Target, an antibiotic biosynthesis monooxygenase from Pseudonocardiaceae: MGWPETHRYYAALREIENTLDRTERLPWHAGYQAIFGDRHTLLLALWRRWEIMVQAQGDDVTAAELAAAHPGLVRVLRAHATELAPLRFTDPVGEFAWGGAA

Starting binder, a 63-residue minibinder: LREILRILREMLRALYRAMREMERYRRRKGPANETEEDREIMKDLKDAYDDVEAVYDAVLRLA

Folding the sequences together gives this model.
């Protein structure tokens, strides 16, 4: 994957995160399908983005504080927690994973 | 490659902190006083964070 394609990928993730702060639904259209392939892959990408964010903060910002700062992202991850359940051992916010009803 | 990943995580933490401080500054200033420069600085910080995250993921894929 070249850098222009990589840039589009991460720009799309941020665009989706910003959209989730304004809407309750995971946005999906042909452009995102071209980048991620399917909704499951997009959800895994959002989960990995969240996991990296929590790991990077360490003790500086708690997972609970990060969740409060990123409510849309956390909401969609919780709503799909069953689909994401195989990742629970790497789950930096165990309490948030249990709230996965949508 | 472990040391590179640690340094990249430190960069992500620093950029996130910078974004939080910029948001505090913008809130104190108020939306009516926000300039084009303020918006561009925040955009550049977000772009930098995303680029560092991309590099982090690329390093993880190196065997």
């Amino acid at each position: 994957m070249g850098w222009p394609e990589t840039h589009r990928y991460y720009a799309a993730l941020r665009e989706i995160e910003n959209t989730l702060d304004r809407t309750e639904r995971l946005p999906w259209h042909a452009g995102y399908q071209a980048i991620f392939g399917d909704r499951h892959t997009l959800l895994l990408a959002l989960w990995r983005r969240w996991e990296i964010m929590v790991q990077a903060q360490g003790d500086d910002v708690t997972a609970a504080e990060l969740a409060a700062a990123h409510p849309g992202l956390v909401r969609v991850l919780r709503a799909h927690a069953t689909e994401l359940a195989p990742l629970r051992f790497t789950d930096p916010v165990g309490e948030f994973a249990w709230g996965g009803a949508a | 490659l472990r040391e590179i990943l640690r340094i990249l995580r430190e960069m992500l933490r620093a950029l996130y902190r910078a974004m939080r401080e910029m948001e505090r500054y913008r809130r104190r200033k108020g939306p009516a006083n926000e300039t084009e420069e303020d918006r561009e600085i925040m955009k550049d910080l977000k772009d930098a964070y995303d680029d560092v995250e991309a590099v982090y993921d690329a390093v993880l894929r190196l065997a």

The site was mostly helical. Binder helix 1 lay along target Q55, A56, Q57, loop residue D60, L66 and H70. Helix 2 faced target W3, Y10 and I52 and the basic residues R14, R48 and R49. All structures and outcomes here came from computation, not from measured affinities. Edited residues are always the binder's.

The first design was D51→Y/E53→R/A54→S. D51 had rested against target W3, A54 against target W3 and Y10, and E53 against target Y10 and I52 while forming a salt bridge with target R49. The set was predicted to be very harmful, and no reliable binding mode emerged. Losing the glutamate's pairing with target R49 was one plausible cause.

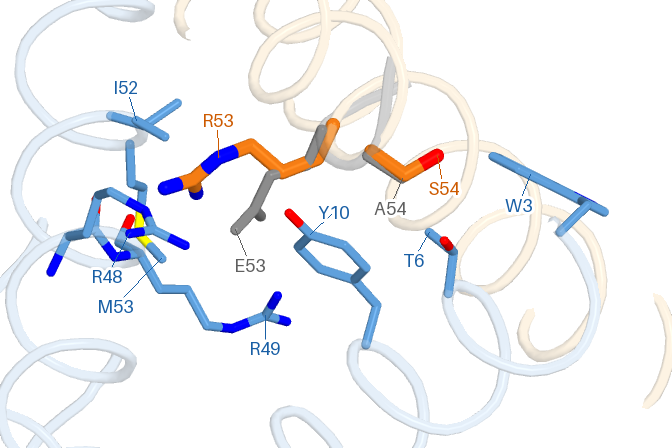
E53→R and A54→S overlaid on the incumbent's pose near target W3, Y10 and R49, with old side chains gray, new ones orange and target residues blue. These views use one predicted model apiece and draw its polar contacts as dashes; the description keeps to bonds found in a majority of the models.

In R9→H/R13→Q/D57→S, the arginines had lain across target Q55 and A56 (R9) and Q57 and D60 (R13). D57 had hydrogen-bonded to target Y10 and paired with target R48. Predicted binding diminished sharply, leaving the placement uncertain. The shorter, largely neutral replacements probably lacked the necessary reach and charge.

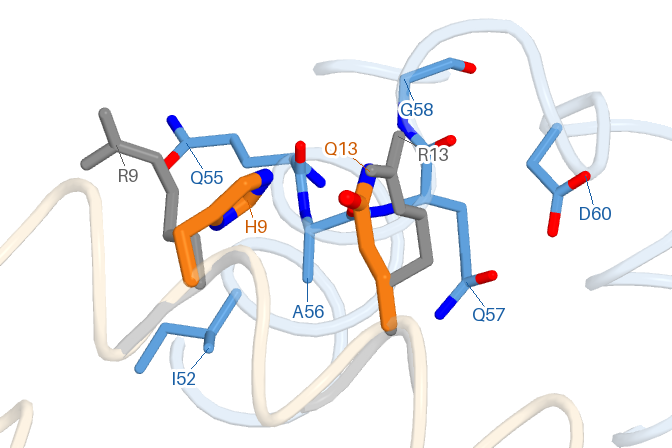
R13→Q and R9→H overlaid on the incumbent's pose near target Q55, A56, Q57 and D60.

R9→M/E53→K/A54→Q changed the residues touching target Q55 and A56, R49, and W3 and Y10, respectively. This was predicted to do great harm, and the model could not place the binder with confidence. Lysine cannot pair with target R49, and glutamine may have crowded the aromatic rings.

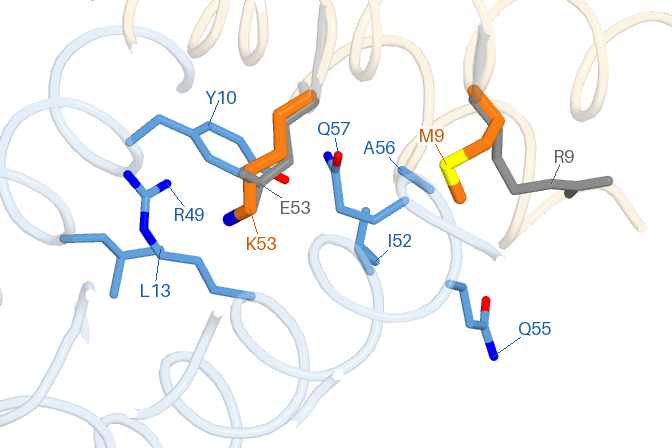
E53→K and R9→M overlaid on the incumbent's pose near target R49, I52 and A56.

R20→M/E53→D/V55→I combined a change at the partner of target R49 with two at the margins, where R20 had grazed target V61 and V55 had grazed target W3. The prediction was a large loss of binding, with no dependable pose. Aspartate kept the charge, so glutamate's extra length may have mattered.

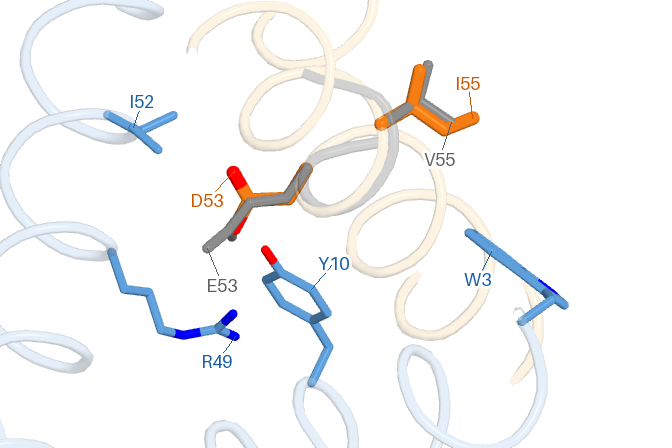
E53→D and V55→I overlaid on the incumbent's pose near target W3, Y10, R49 and I52.

Next came Y16→W/K46→E/L60→Q. Y16 had touched target Q57 and L66 and hydrogen-bonded to target H70, K46 had lain against target R14, and L60 had no lasting contact. The set was predicted to boost binding and became the incumbent. W16 kept the tyrosine's contacts and also reached target V61 and A69. E46 formed a salt bridge with target R14, and Q60 a hydrogen bond with target R48. Elsewhere, binder R13 paired with target D60, binder R20 met target A69, and binder Y56 hydrogen-bonded to target Q55. A broader ring over an apolar patch and better partners for the arginines could each have contributed.

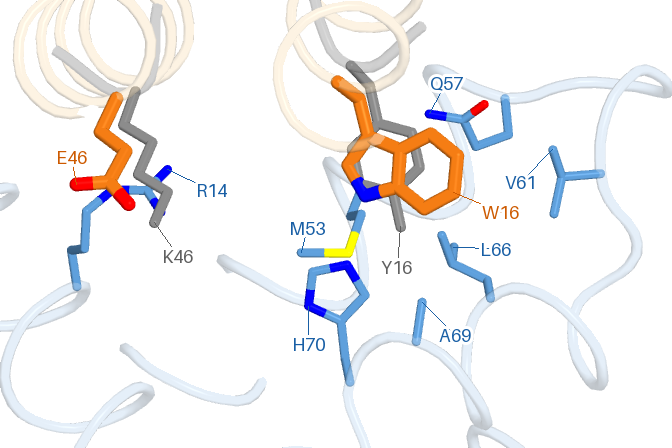
Y16→W and K46→E among target R14, Q57, V61, L66, A69 and H70.

R13→E/Y49→K/D50→A replaced the salt-bridge partner of target D60, a tyrosine that brushed target R14 and M53, and an aspartate bridging target R14 and R49. It was predicted to diminish binding greatly, and no trustworthy complex formed. Charge mismatch was a likely reason, with an acid now facing target D60 and one fewer facing the arginines.

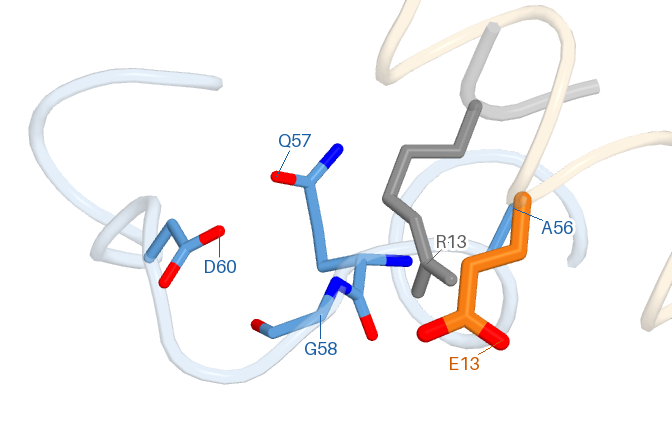
R13→E beside target A56, Q57 and D60.

In L15→I/E46→V/A54→Q, L15 had no regular target contact, E46 had paired with target R14, and A54 had sat against target Y10. A severe drop in binding was predicted, with the pose unresolved. Valine cannot form the salt bridge, and glutamine may have been too bulky for the alanine's place.

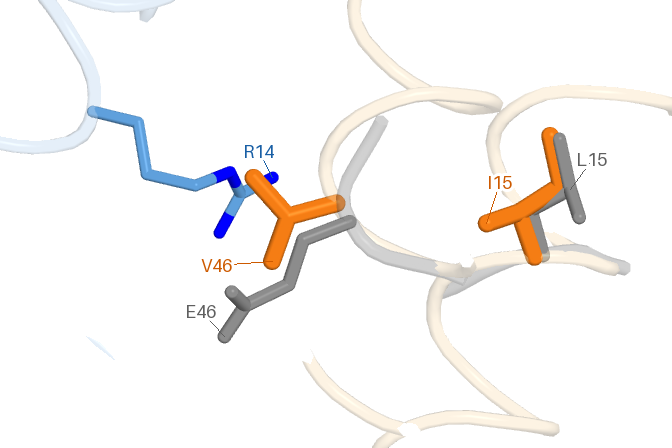
E46→V and L15→I overlaid on the incumbent's pose near target R14.

A58→F, alone, enlarged a helix 2 residue that made no consistent contact with the target. It was predicted to be helpful and was carried forward. F58 made no such contact either, so the interface did not explain the gain. An effect on the binder's own packing was possible.

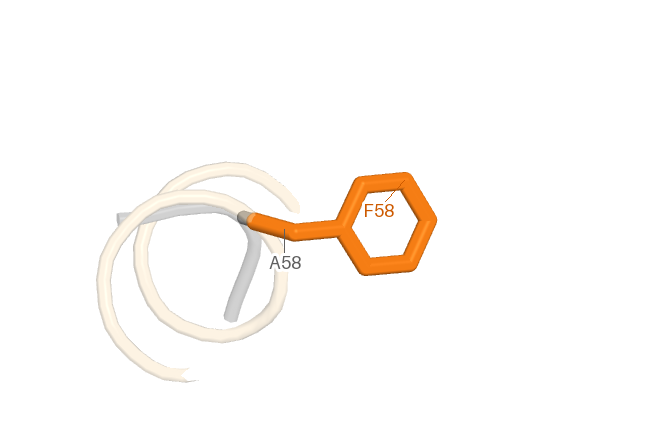
A58→F, with no target residue near enough to draw.

R9→S/R13→K/E46→Y/D57→W altered the contact with target Q55 and A56 and the partners of target D60, R14 and R48. D57 had also nestled against target Y10 and I52. The combination was predicted to be highly harmful and gave no credible pose. Replacing both acids with aromatics probably left the target's arginines poorly matched.

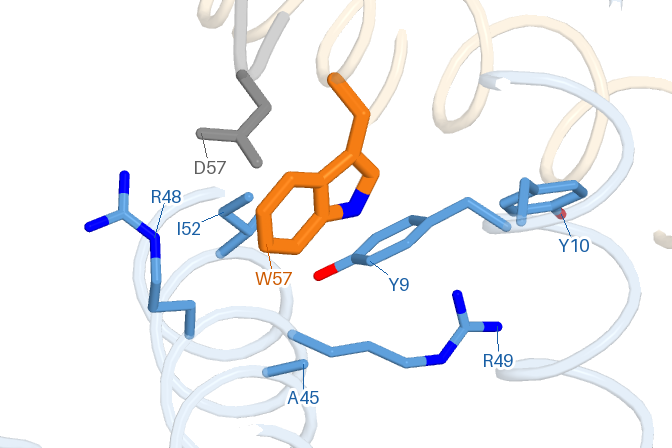
D57→W among target Y10, R48, R49 and I52.

Y49→H changed only the tyrosine that skimmed target R14 and M53. Predicted binding fell steeply. H49 still brushed target R14 but no longer M53. Binder W16 lost its packing against target H70, binder R20 against target A69, and binder D51 against target W3. Such scattered losses suggested that the tyrosine helped seat both helices despite its light contact.

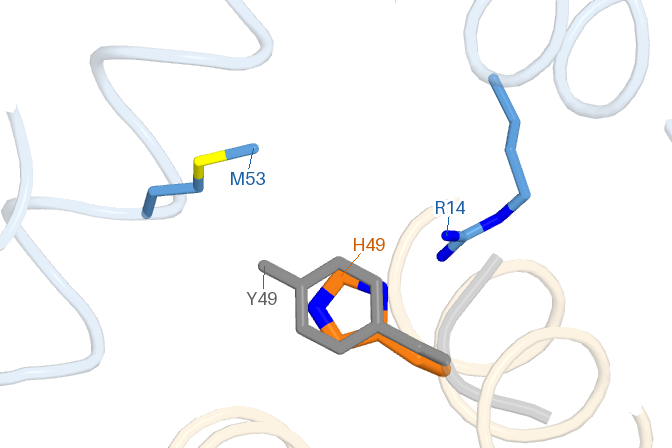
Y49→H beside target R14 and M53.

E10→L/M19→I/M42→Q/V55→I stayed at the periphery. E10 and M42 had no persistent target contact, M19 had brushed target R14, and V55 had brushed target W3. Together the edits were predicted to boost binding, and all joined the incumbent. The new residues touched the target no more than the old, and binder R13 lost its salt bridge with target D60, so the contacts did not account for the gain. The presence of V55→I here pointed suspicion in the earlier R20→M/E53→D/V55→I design toward its other edits.

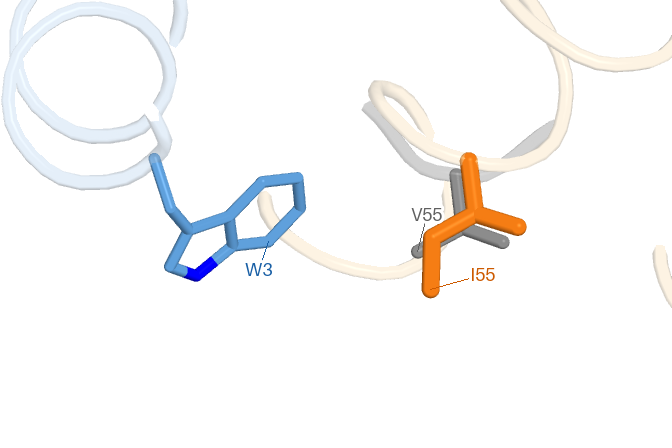
V55→I beside target W3.

In R9→F/R17→H/D50→F/D51→L, R9 had covered target Q55 and A56, R17 had paired with target D60, and D50 with target R14 and R49. D51 had touched target W3 and hydrogen-bonded to target H7. This design was predicted to be strongly harmful, and its position on the target was indeterminate. The mostly hydrophobic replacements were probably poor substitutes for those polar links.

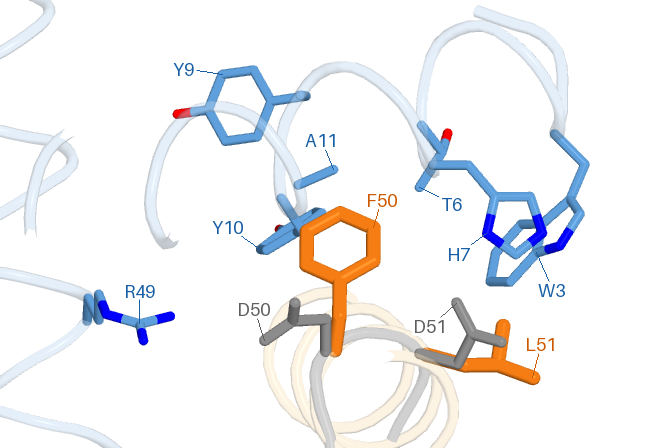
D50→F and D51→L overlaid on the incumbent's pose near target W3, H7, Y10 and R49.

R13→N/I55→M/D57→T replaced the arginine lying on target Q57 and D60, the isoleucine grazing target W3, and the aspartate held by target Y10, R48 and I52. Binding was predicted to diminish greatly. The pose shifted: N13 touched target A56 instead, M55 had no regular contact, and T57 made only a hydrogen bond to target R48. Binder R9 and L12 left target A56, and binder W16 left target Q57. New contacts from binder R9, L10 and L12 to target Q55, A56 and I52, respectively, apparently did not compensate for the lost anchors.

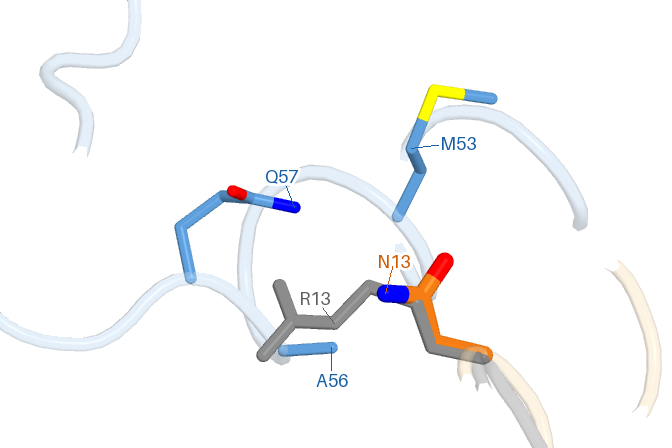
R13→N near target M53, A56 and Q57, with the old binder overlaid on the new pose.

I19→E/D50→Q/E53→M/A54→Q changed a light contact with target R14, both acids paired with target R49, and the alanine against target W3 and Y10. The predicted harm was large, and no convincing pose was found. Leaving target R49 without its acidic partners was a plausible cause, as was added bulk at binder position 54.

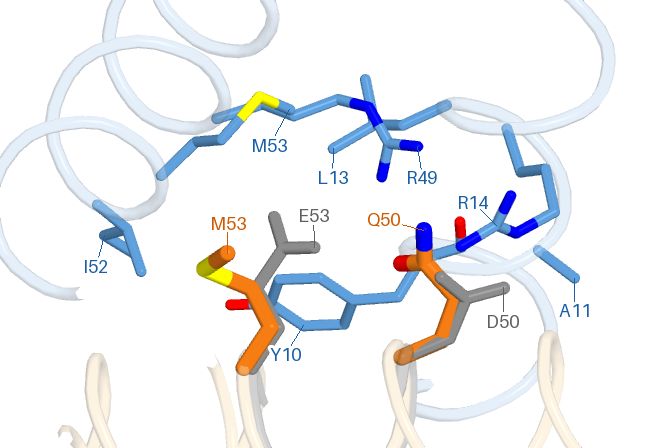
D50→Q and E53→M overlaid on the incumbent's pose near target Y10, R14, R49 and I52.

In L12→E/D51→F/I55→F, L12 had rested on target A56, D51 had engaged target W3 and H7, and I55 had just reached target W3. The set was predicted to be very harmful, with no secure placement. Glutamate is a poor match for an alanine's methyl group, and the phenylalanines may have crowded target W3 while forfeiting the bond to target H7.

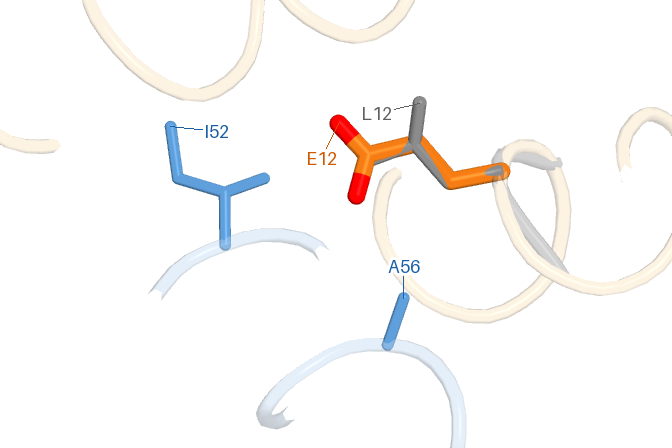
L12→E overlaid on the incumbent's pose near target I52 and A56.

Y56→K, alone, replaced a ring that lay on target I52 and hydrogen-bonded to target Q55. Predicted binding diminished markedly. K56 only grazed target I52 and made no bond to target Q55. Binder D57 lost its packing against target R48, binder Q60 its hydrogen bond there, and binder R20 left target A69 for a salt bridge with target E65. Binder I55 pressed closer to target W3. The ring had probably steadied this end of helix 2 in a way that flexible, positive lysine could not.

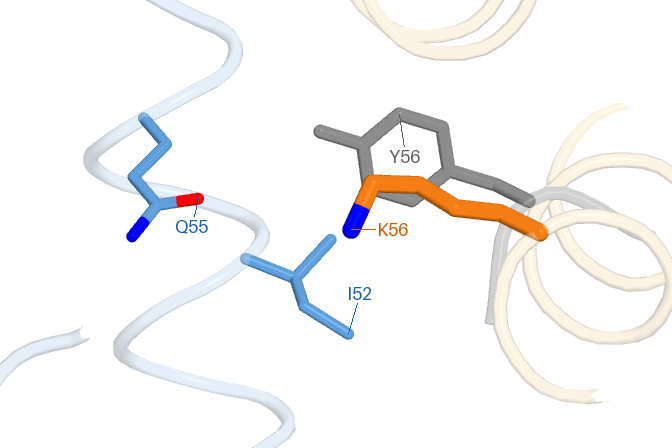
Y56→K beside target I52 and Q55.

The best design carried E10→L/Y16→W/M19→I/M42→Q/K46→E/V55→I/A58→F/L60→Q. It was predicted to bind far better than the start, with a confidently modelled interface.

Its sequence: LREILRILRLMLRALWRAIREMERYRRRKGPANETEEDREIQKDLEDAYDDVEAIYDFVQRLA

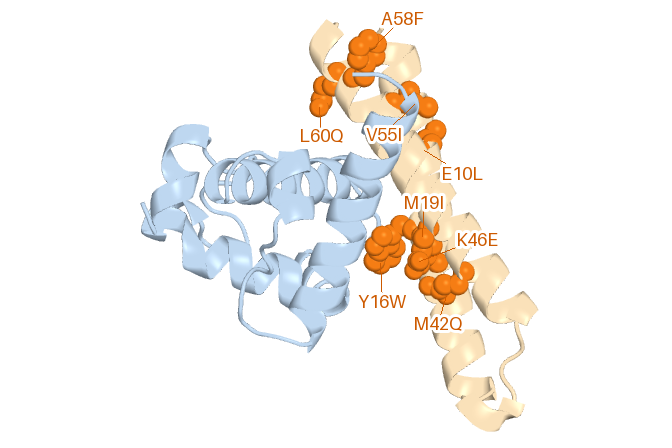
The whole final complex, with the target pale blue, the binder pale orange and side chains that differ from the start as orange spheres.

For this target, the predictions favored an acidic face on binder helix 2: E46 and D50 for target R14, D50 and E53 for target R49, D57 for target R48 and Y10, and D51 for target H7 and W3. Alongside these they favored a small A54 against target W3 and Y10, a polar Q60 near target R48, and tyrosines at binder positions 49 and 56, where single edits isolated large losses. On helix 1 they favored a broad aromatic, W16, over target V61, L66, A69 and H70, an apolar L12 on target A56, and arginines at 9, 13 and 17 along target Q55 to D60. Most of these preferences rested on grouped edits, so individual contributions remained uncertain. The predictions argued against neutralizing or reversing the charges, shortening binder E53, enlarging binder A54, or replacing either tyrosine, even the one that hardly reached the target.